Designing a nanobody against a UPF0033 domain-containing protein

The target is a UPF0033 domain-containing protein from Gammaproteobacteria: MECDIELDATGLLCPEPVMLLHEKMPDMESGAVLKVRATDPSTTRDIPQFCRFLGHTLLEQHEEDKAFIYFIQKA

The starting nanobody, numbered sequentially rather than by an antibody scheme, is: QVQLQESGGGLVQAGGSLRLSCAASGNIHSITGMGWYRQAPGKEREFVAGILLGLPLYADSVKGRFTISRDNAKNTVYLQMNSLKPEDTAVYYCAAELPHSDDLYWGQGTQVTVSS

Backbone model:
Amino acid sequence: MECDIELDATGLLCPEPVMLLHEKMPDMESGAVLKVRATDPSTTRDIPQFCRFLGHTLLEQHEEDKAFIYFIQKA
Amino acid sequence: QVQLQESGGGLVQAGGSLRLSCAASGNIHSITGMGWYRQAPGKEREFVAGILLGLPLYADSVKGRFTISRDNAKNTVYLQMNSLKPEDTAVYYCAAELPHSDDLYWGQGTQVTVSS
Repeated sequence: MECDIELDATGLLCPEPVMLLHEKMPDMESGAVLKVRATDPSTTRDIPQFCRFLGHTLLEQHEEDKAFIYFIQKA
Repeated sequence: QVQLQESGGGLVQAGGSLRLSCAASGNIHSITGMGWYRQAPGKEREFVAGILLGLPLYADSVKGRFTISRDNAKNTVYLQMNSLKPEDTAVYYCAAELPHSDDLYWGQGTQVTVSS
């Protein structure tokens, strides 16, 4: 899936990946797609929760090379 | 089932302050996030502030002026709104997130009007 911006959250632990998302996403235009790479398993719950709560769309979530990959469309 | 009751809205002059409250009742132990959205006439409902994973989160437009807090004993979140501007005029909705829900739970809304 294509994206407009990539974000490296590898090595970060709860709640730091969500903090990083919240710091970065205000810089994005509405409809832009962010690719997130994370290593903390808690992100499999936390990032979908963040998207629902903030009104963003989680387009895709999968695992790749011992990481968790998320594609998020900014509301 | 969760019920949300907002209070604290009203009319205030620009530069003034208001404090909103949202009390949760019902199946409150399932709530994973609580916060505030607002909707101005002719606009889409937008995120204002919330507490998620113990983190206070703010929309850029209110950062530094609004403060969210939570009283866990009362299952209530508060929104302290300082340095209010006319563009803050909206209906403010309390929102709650439950696990495995596709949507947020909403309160009935409370009107905030900021006059110039």

All structures and effects on binding described here are computed, not measured.

The first candidate makes the substitution G35→S in the binder's CDR1, where glycine only grazes the target's F53. The substitution renders the binder less potent in the prediction. No reliable bound structure emerges, and the starting sequence remains the working design. There may be little room for a side chain here.

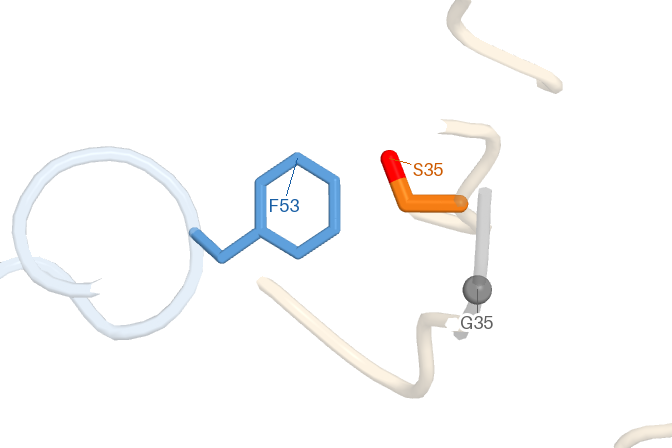
G35→S beside target F53, with the old residue gray, the new one orange and the target blue. Each close-up shows one of several predicted models, with close polar atoms joined by dashes; a bond that most other predictions lack is treated as absent in the text.

The next candidate combines L52→I, L55→F and L57→R in CDR2. L52 rests against target Q49, F50 and F53, L55 against M19, and L57 against H22, F50 and L54. Incorporating the three is predicted to reduce affinity sharply. The model cannot place this binder with confidence. Charge on a largely nonpolar patch is a plausible cause, though the substitutions are not separated.

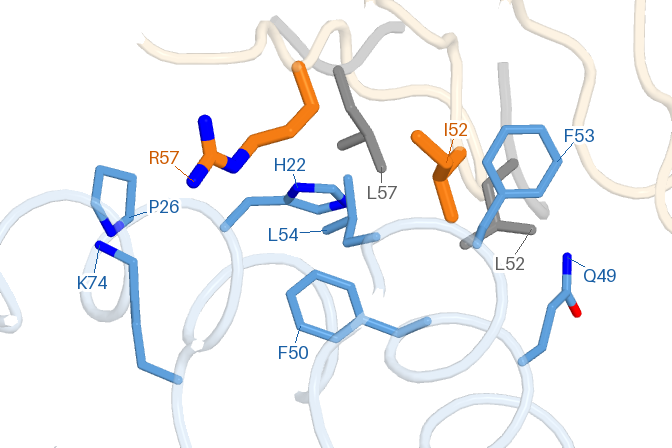
L57→R and L52→I with target H22, Q49, F50, F53 and L54.

T32→Y and G33→Y in CDR1 come with L52→S. T32 hydrogen-bonds to target Q49, G33 skims F53, and L52 contacts Q49, F50 and F53. For this variant, the modelled interface binds far worse, and its geometry is uncertain. The tyrosines may crowd the target, while serine offers less nonpolar surface than leucine.

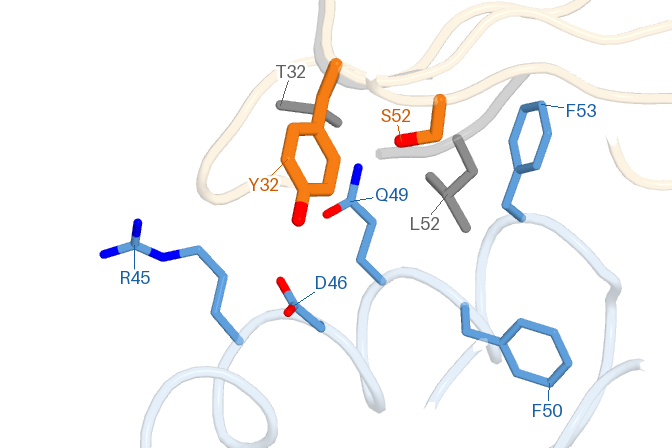
L52→S and T32→Y, overlaid on the working design's pose, near target Q49, F50 and F53.

G35→S, at the edge of target F53, returns alongside E97→N and S101→T in CDR3. E97 contacts target Q49 and forms a salt bridge with R52, to which S101 makes a backbone hydrogen bond. Carrying these substitutions, the binder is predicted to be weaker than the working design. No dependable complex results. Neutral asparagine cannot keep the salt bridge, but G35→S alone could explain the decline.

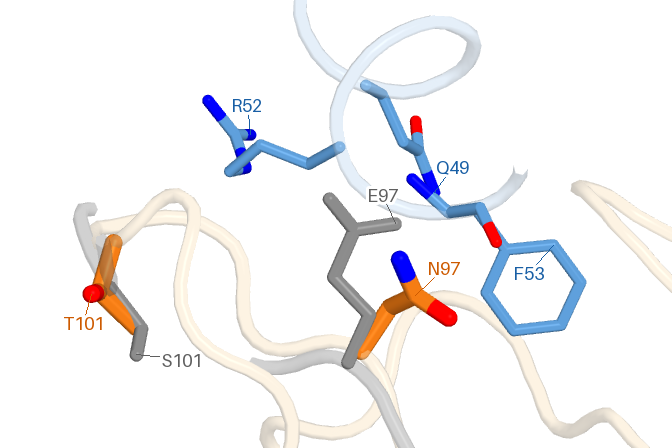
E97→N and S101→T, overlaid on the working design's pose, with target Q49, R52 and F53.

G33→R and L55→R replace a glycine that brushes target F53 and a leucine lying against M19. Predicted binding trails that of the working design by a wide margin, with no convincing placement on the target. Both arginines would bring bulk and charge to hydrophobic neighbors, so either could be responsible.

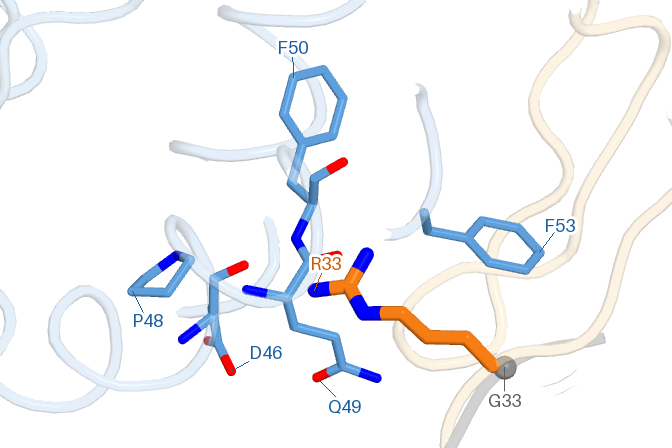
G33→R, overlaid on the working design's pose, near target D46, Q49, F50 and F53.

Another candidate joins G33→I, L55→Y and L104→E. G33 borders target F53, L55 touches M19, and L104 in CDR3 leans on R52 and F53. Under these substitutions, computed binding is worse. The bound arrangement is unresolved, so contacts cannot identify the cause, although glutamate would be a poor partner for the F53 ring.

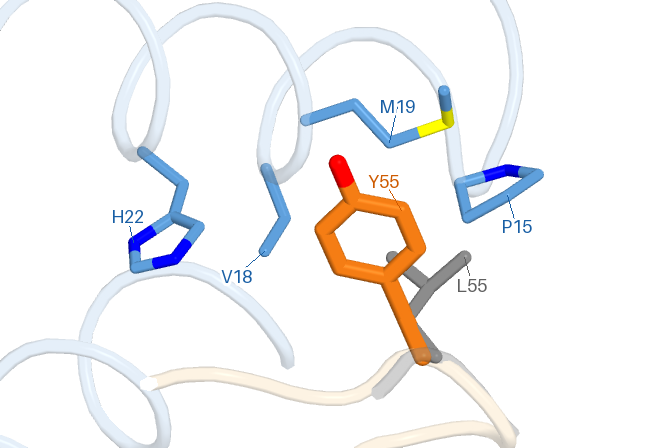
L55→Y with target P15, V18, M19 and H22.

L57→A shortens the side chain that meets target H22, F50 and L54, while L104→W enlarges the one that meets R52 and F53. The pair renders the binder much less potent in the model, which finds no trustworthy complex. Alanine may leave a gap, and tryptophan may not fit.

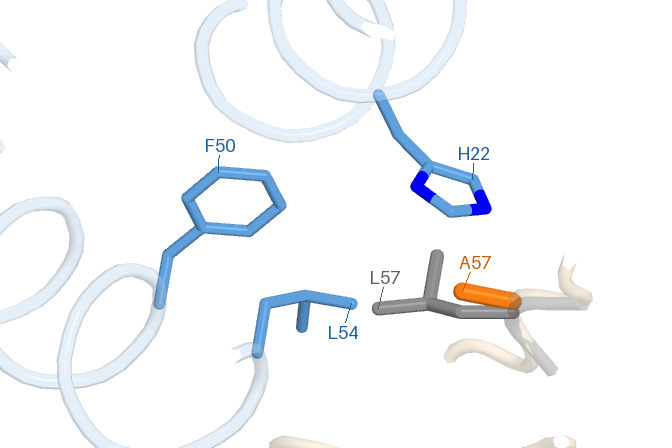
L57→A, overlaid on the working design's pose, with target H22, F50 and L54.

L57→V alone alters the same contact with target H22, F50 and L54. Incorporating it is expected to reduce affinity, and the binder's position is again uncertain. Valine is hydrophobic but shorter than leucine, suggesting that this site needs reach as well as nonpolar character.

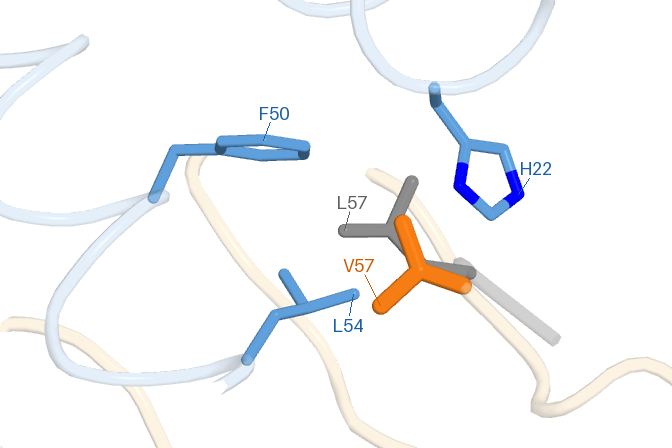
L57→V facing target H22, F50 and L54.

G33→A adds a methyl group where the binder hardly reaches target F53. For this variant, the predicted interface binds better, and it becomes the working design. A33 now packs against F53, although the binder loses L52's contact with that ring and S101's hydrogen bond to target R52. The methyl probably fills a small space that the larger residues tried here, always alongside other substitutions, may overfill.

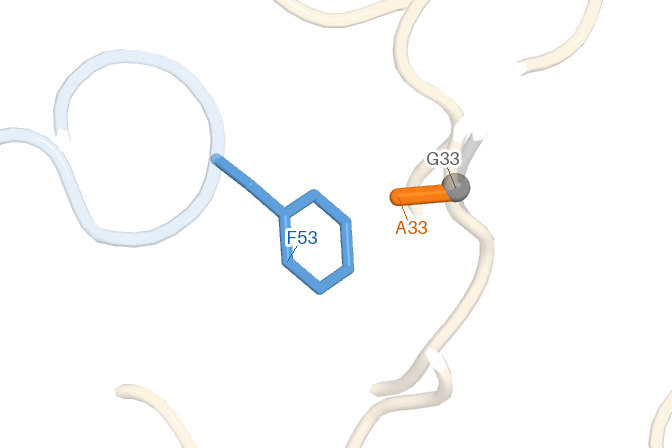
G33→A next to target F53.

T32→V and S101→E follow. In the working design, T32 now has only slight contact with target Q49, as does S101 with R52. Carrying both, the binder is predicted to be stronger, and both are kept. V32 packs against Q49 and E101 restores the backbone hydrogen bond to R52, while L55 loses a contact with target P15. Valine keeps threonine's shape but trades its hydroxyl for a methyl, which may suit the hydrocarbon part of Q49. Either substitution could account for the gain.

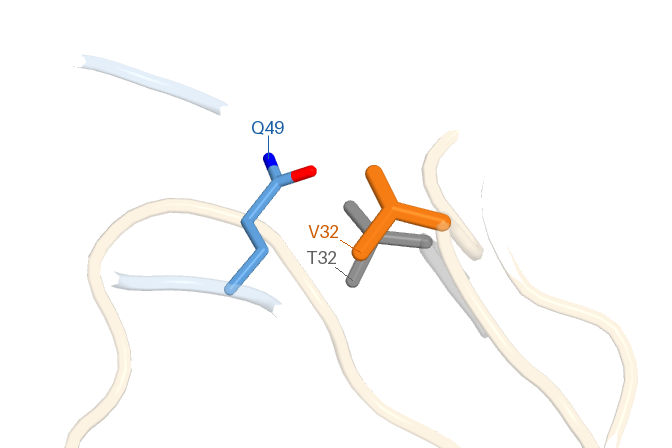
T32→V beside target Q49.

L104→I moves the branch point of a side chain that touches target R52 and F53. Modelled binding by this variant falls below that of the working design. I104 keeps F53 but loses R52, suggesting that leucine's shape is better at spanning the two.

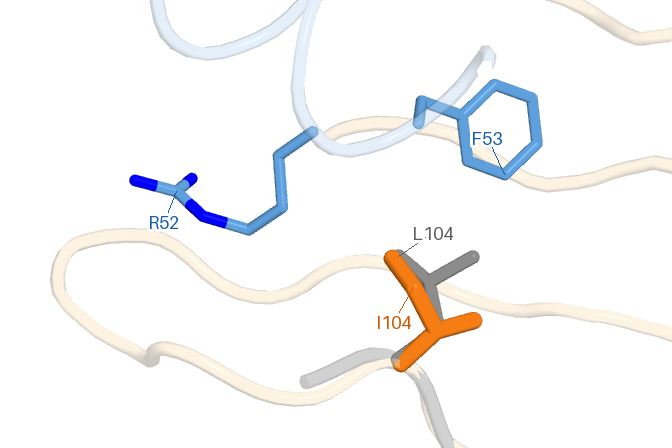
L104→I with target R52 and F53.

L57→R is now tested by itself, at a position that currently contacts target H22 and F50. Under this substitution, predicted binding is far worse, and no reliable structure is obtained. Arginine has ample length, so the likely difficulty is burying its charge against F50.

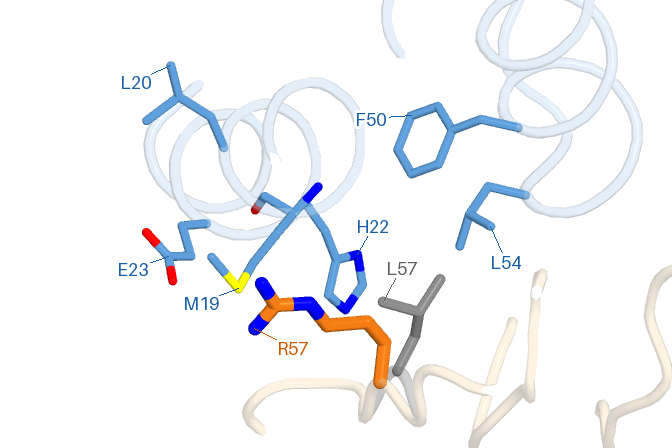
L57→R, overlaid on the working design's pose, near target H22, E23, F50 and L54.

The next candidate carries L52→P, Y58→T and D102→N. L52 lies against target Q49 and F50, Y58 makes a backbone hydrogen bond to H22, and D102 just reaches R52. The combination renders the binder far less potent by prediction, with no well-defined complex. Proline may distort CDR2, though the other substitutions may contribute.

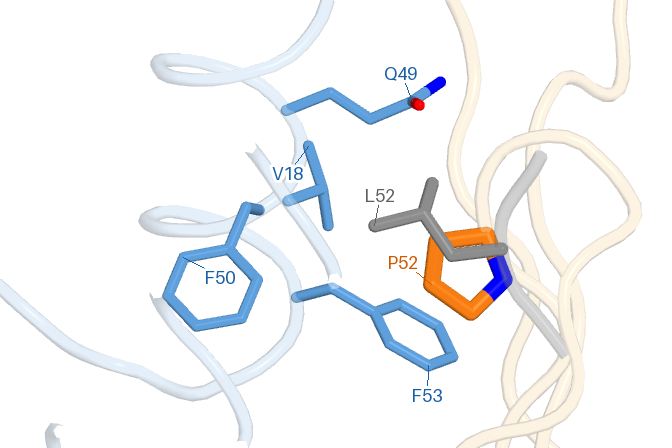
L52→P with target V18, Q49, F50 and F53.

L55→D, E97→P and L104→F arrive together. L55 touches target M19, E97 contacts Q49 and F53 and pairs with R52, and L104 rests on R52 and F53. Incorporating them is predicted to reduce affinity greatly, and the binder cannot be confidently positioned. Losing the salt bridge, constraining CDR3 and placing a charge beside methionine are all possible causes.

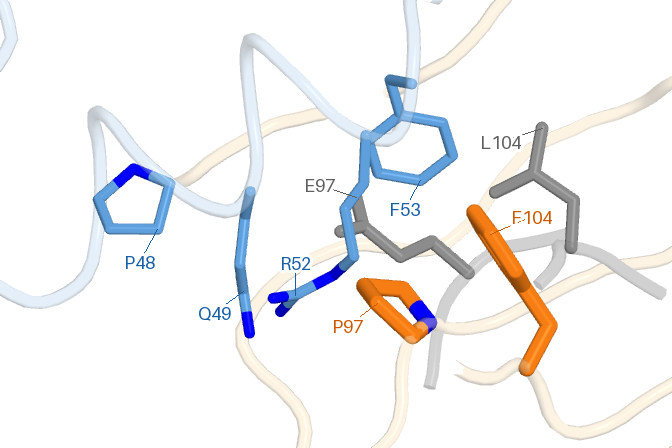
E97→P and L104→F near target P48, Q49, R52 and F53.

L52→F and L57→F are combined with E101→Q. L52 contacts target Q49 and F50, L57 contacts H22 and F50, and E101 makes its backbone hydrogen bond to R52. For this variant, the computed interface binds better, and all three enter the working design. Both phenylalanines keep the leucines' contacts and extend to target V18, with F52 also reaching D46. Q101 retains the backbone bond, which needs no side-chain charge. Elsewhere, the binder's Y37 gains packing against target F53 and shifts a hydrogen bond from the backbone of L54 to that of G55, while L55 regains P15. The rings probably cover the helical surface around F50 more fully, although no single substitution can be credited.

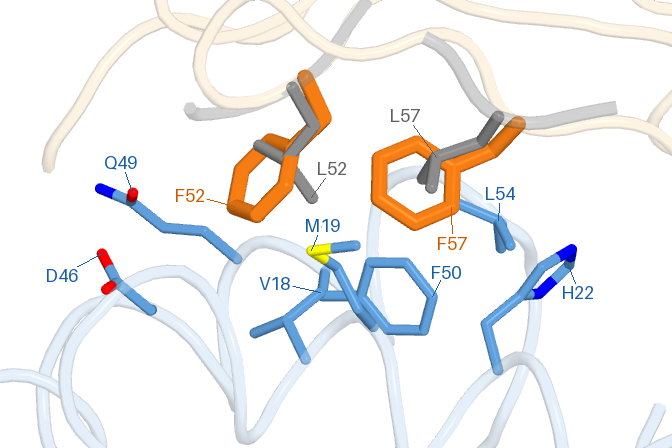
L52→F and L57→F with target V18, H22, D46, Q49 and F50.

G35→L and A95→H enlarge residues that barely meet target F53, and Y58→L changes the residue with a backbone bond to H22. Carrying these, the binder is predicted to be much weaker. L35 and F52 gain packing against F53, and L58 keeps the backbone bond, but H95 makes no lasting contact. V32 loses target Q49, and Y37 loses its packing on F53 and its bond to G55. Added bulk near F53 may displace more useful contacts.

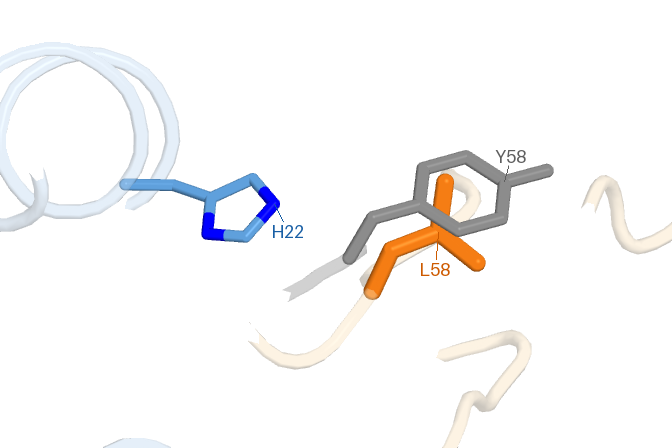
Y58→L beside target H22.

The best design overall therefore carries T32→V, G33→A, L52→F, L57→F and S101→Q. It is predicted to bind far better than the starting nanobody, with a confidently modelled interface: QVQLQESGGGLVQAGGSLRLSCAASGNIHSIVAMGWYRQAPGKEREFVAGIFLGLPFYADSVKGRFTISRDNAKNTVYLQMNSLKPEDTAVYYCAAELPHQDDLYWGQGTQVTVSS

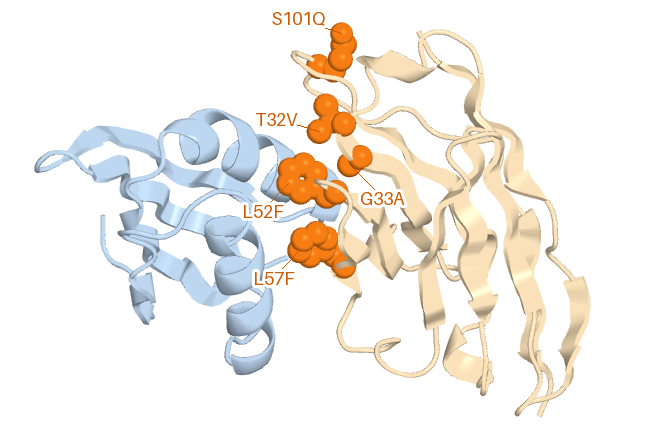
The final complex, with the target pale blue, the binder pale orange and side chains that differ from the start as orange spheres.

The predictions favor a binder that covers the target's helical face with closely fitted nonpolar side chains. Target V18 and F50 suit large hydrophobic residues at binder positions 52 and 57, with phenylalanines favored as a set with Q101. Leucines at 53 and 55 cover target P15, D46 and M19. Target F53 is surrounded by the binder's A33, Y37, F47, E97 and L104, and the preference there is alanine at 33, glycine at 35 and leucine at 104. Target Q49 accommodates valine at 32. The polar contacts to preserve are the salt bridge from E97 to target R52 and the backbone hydrogen bonds involving binder positions 37, 58 and 101.

The clearest things to avoid, each tested alone, are arginine or valine at 57, serine at 35 and isoleucine at 104. Bulky residues at 33 and 35, charge at 55, and proline at 52 or 97 also look unfavorable in the predictions, but that evidence comes only from combined substitutions.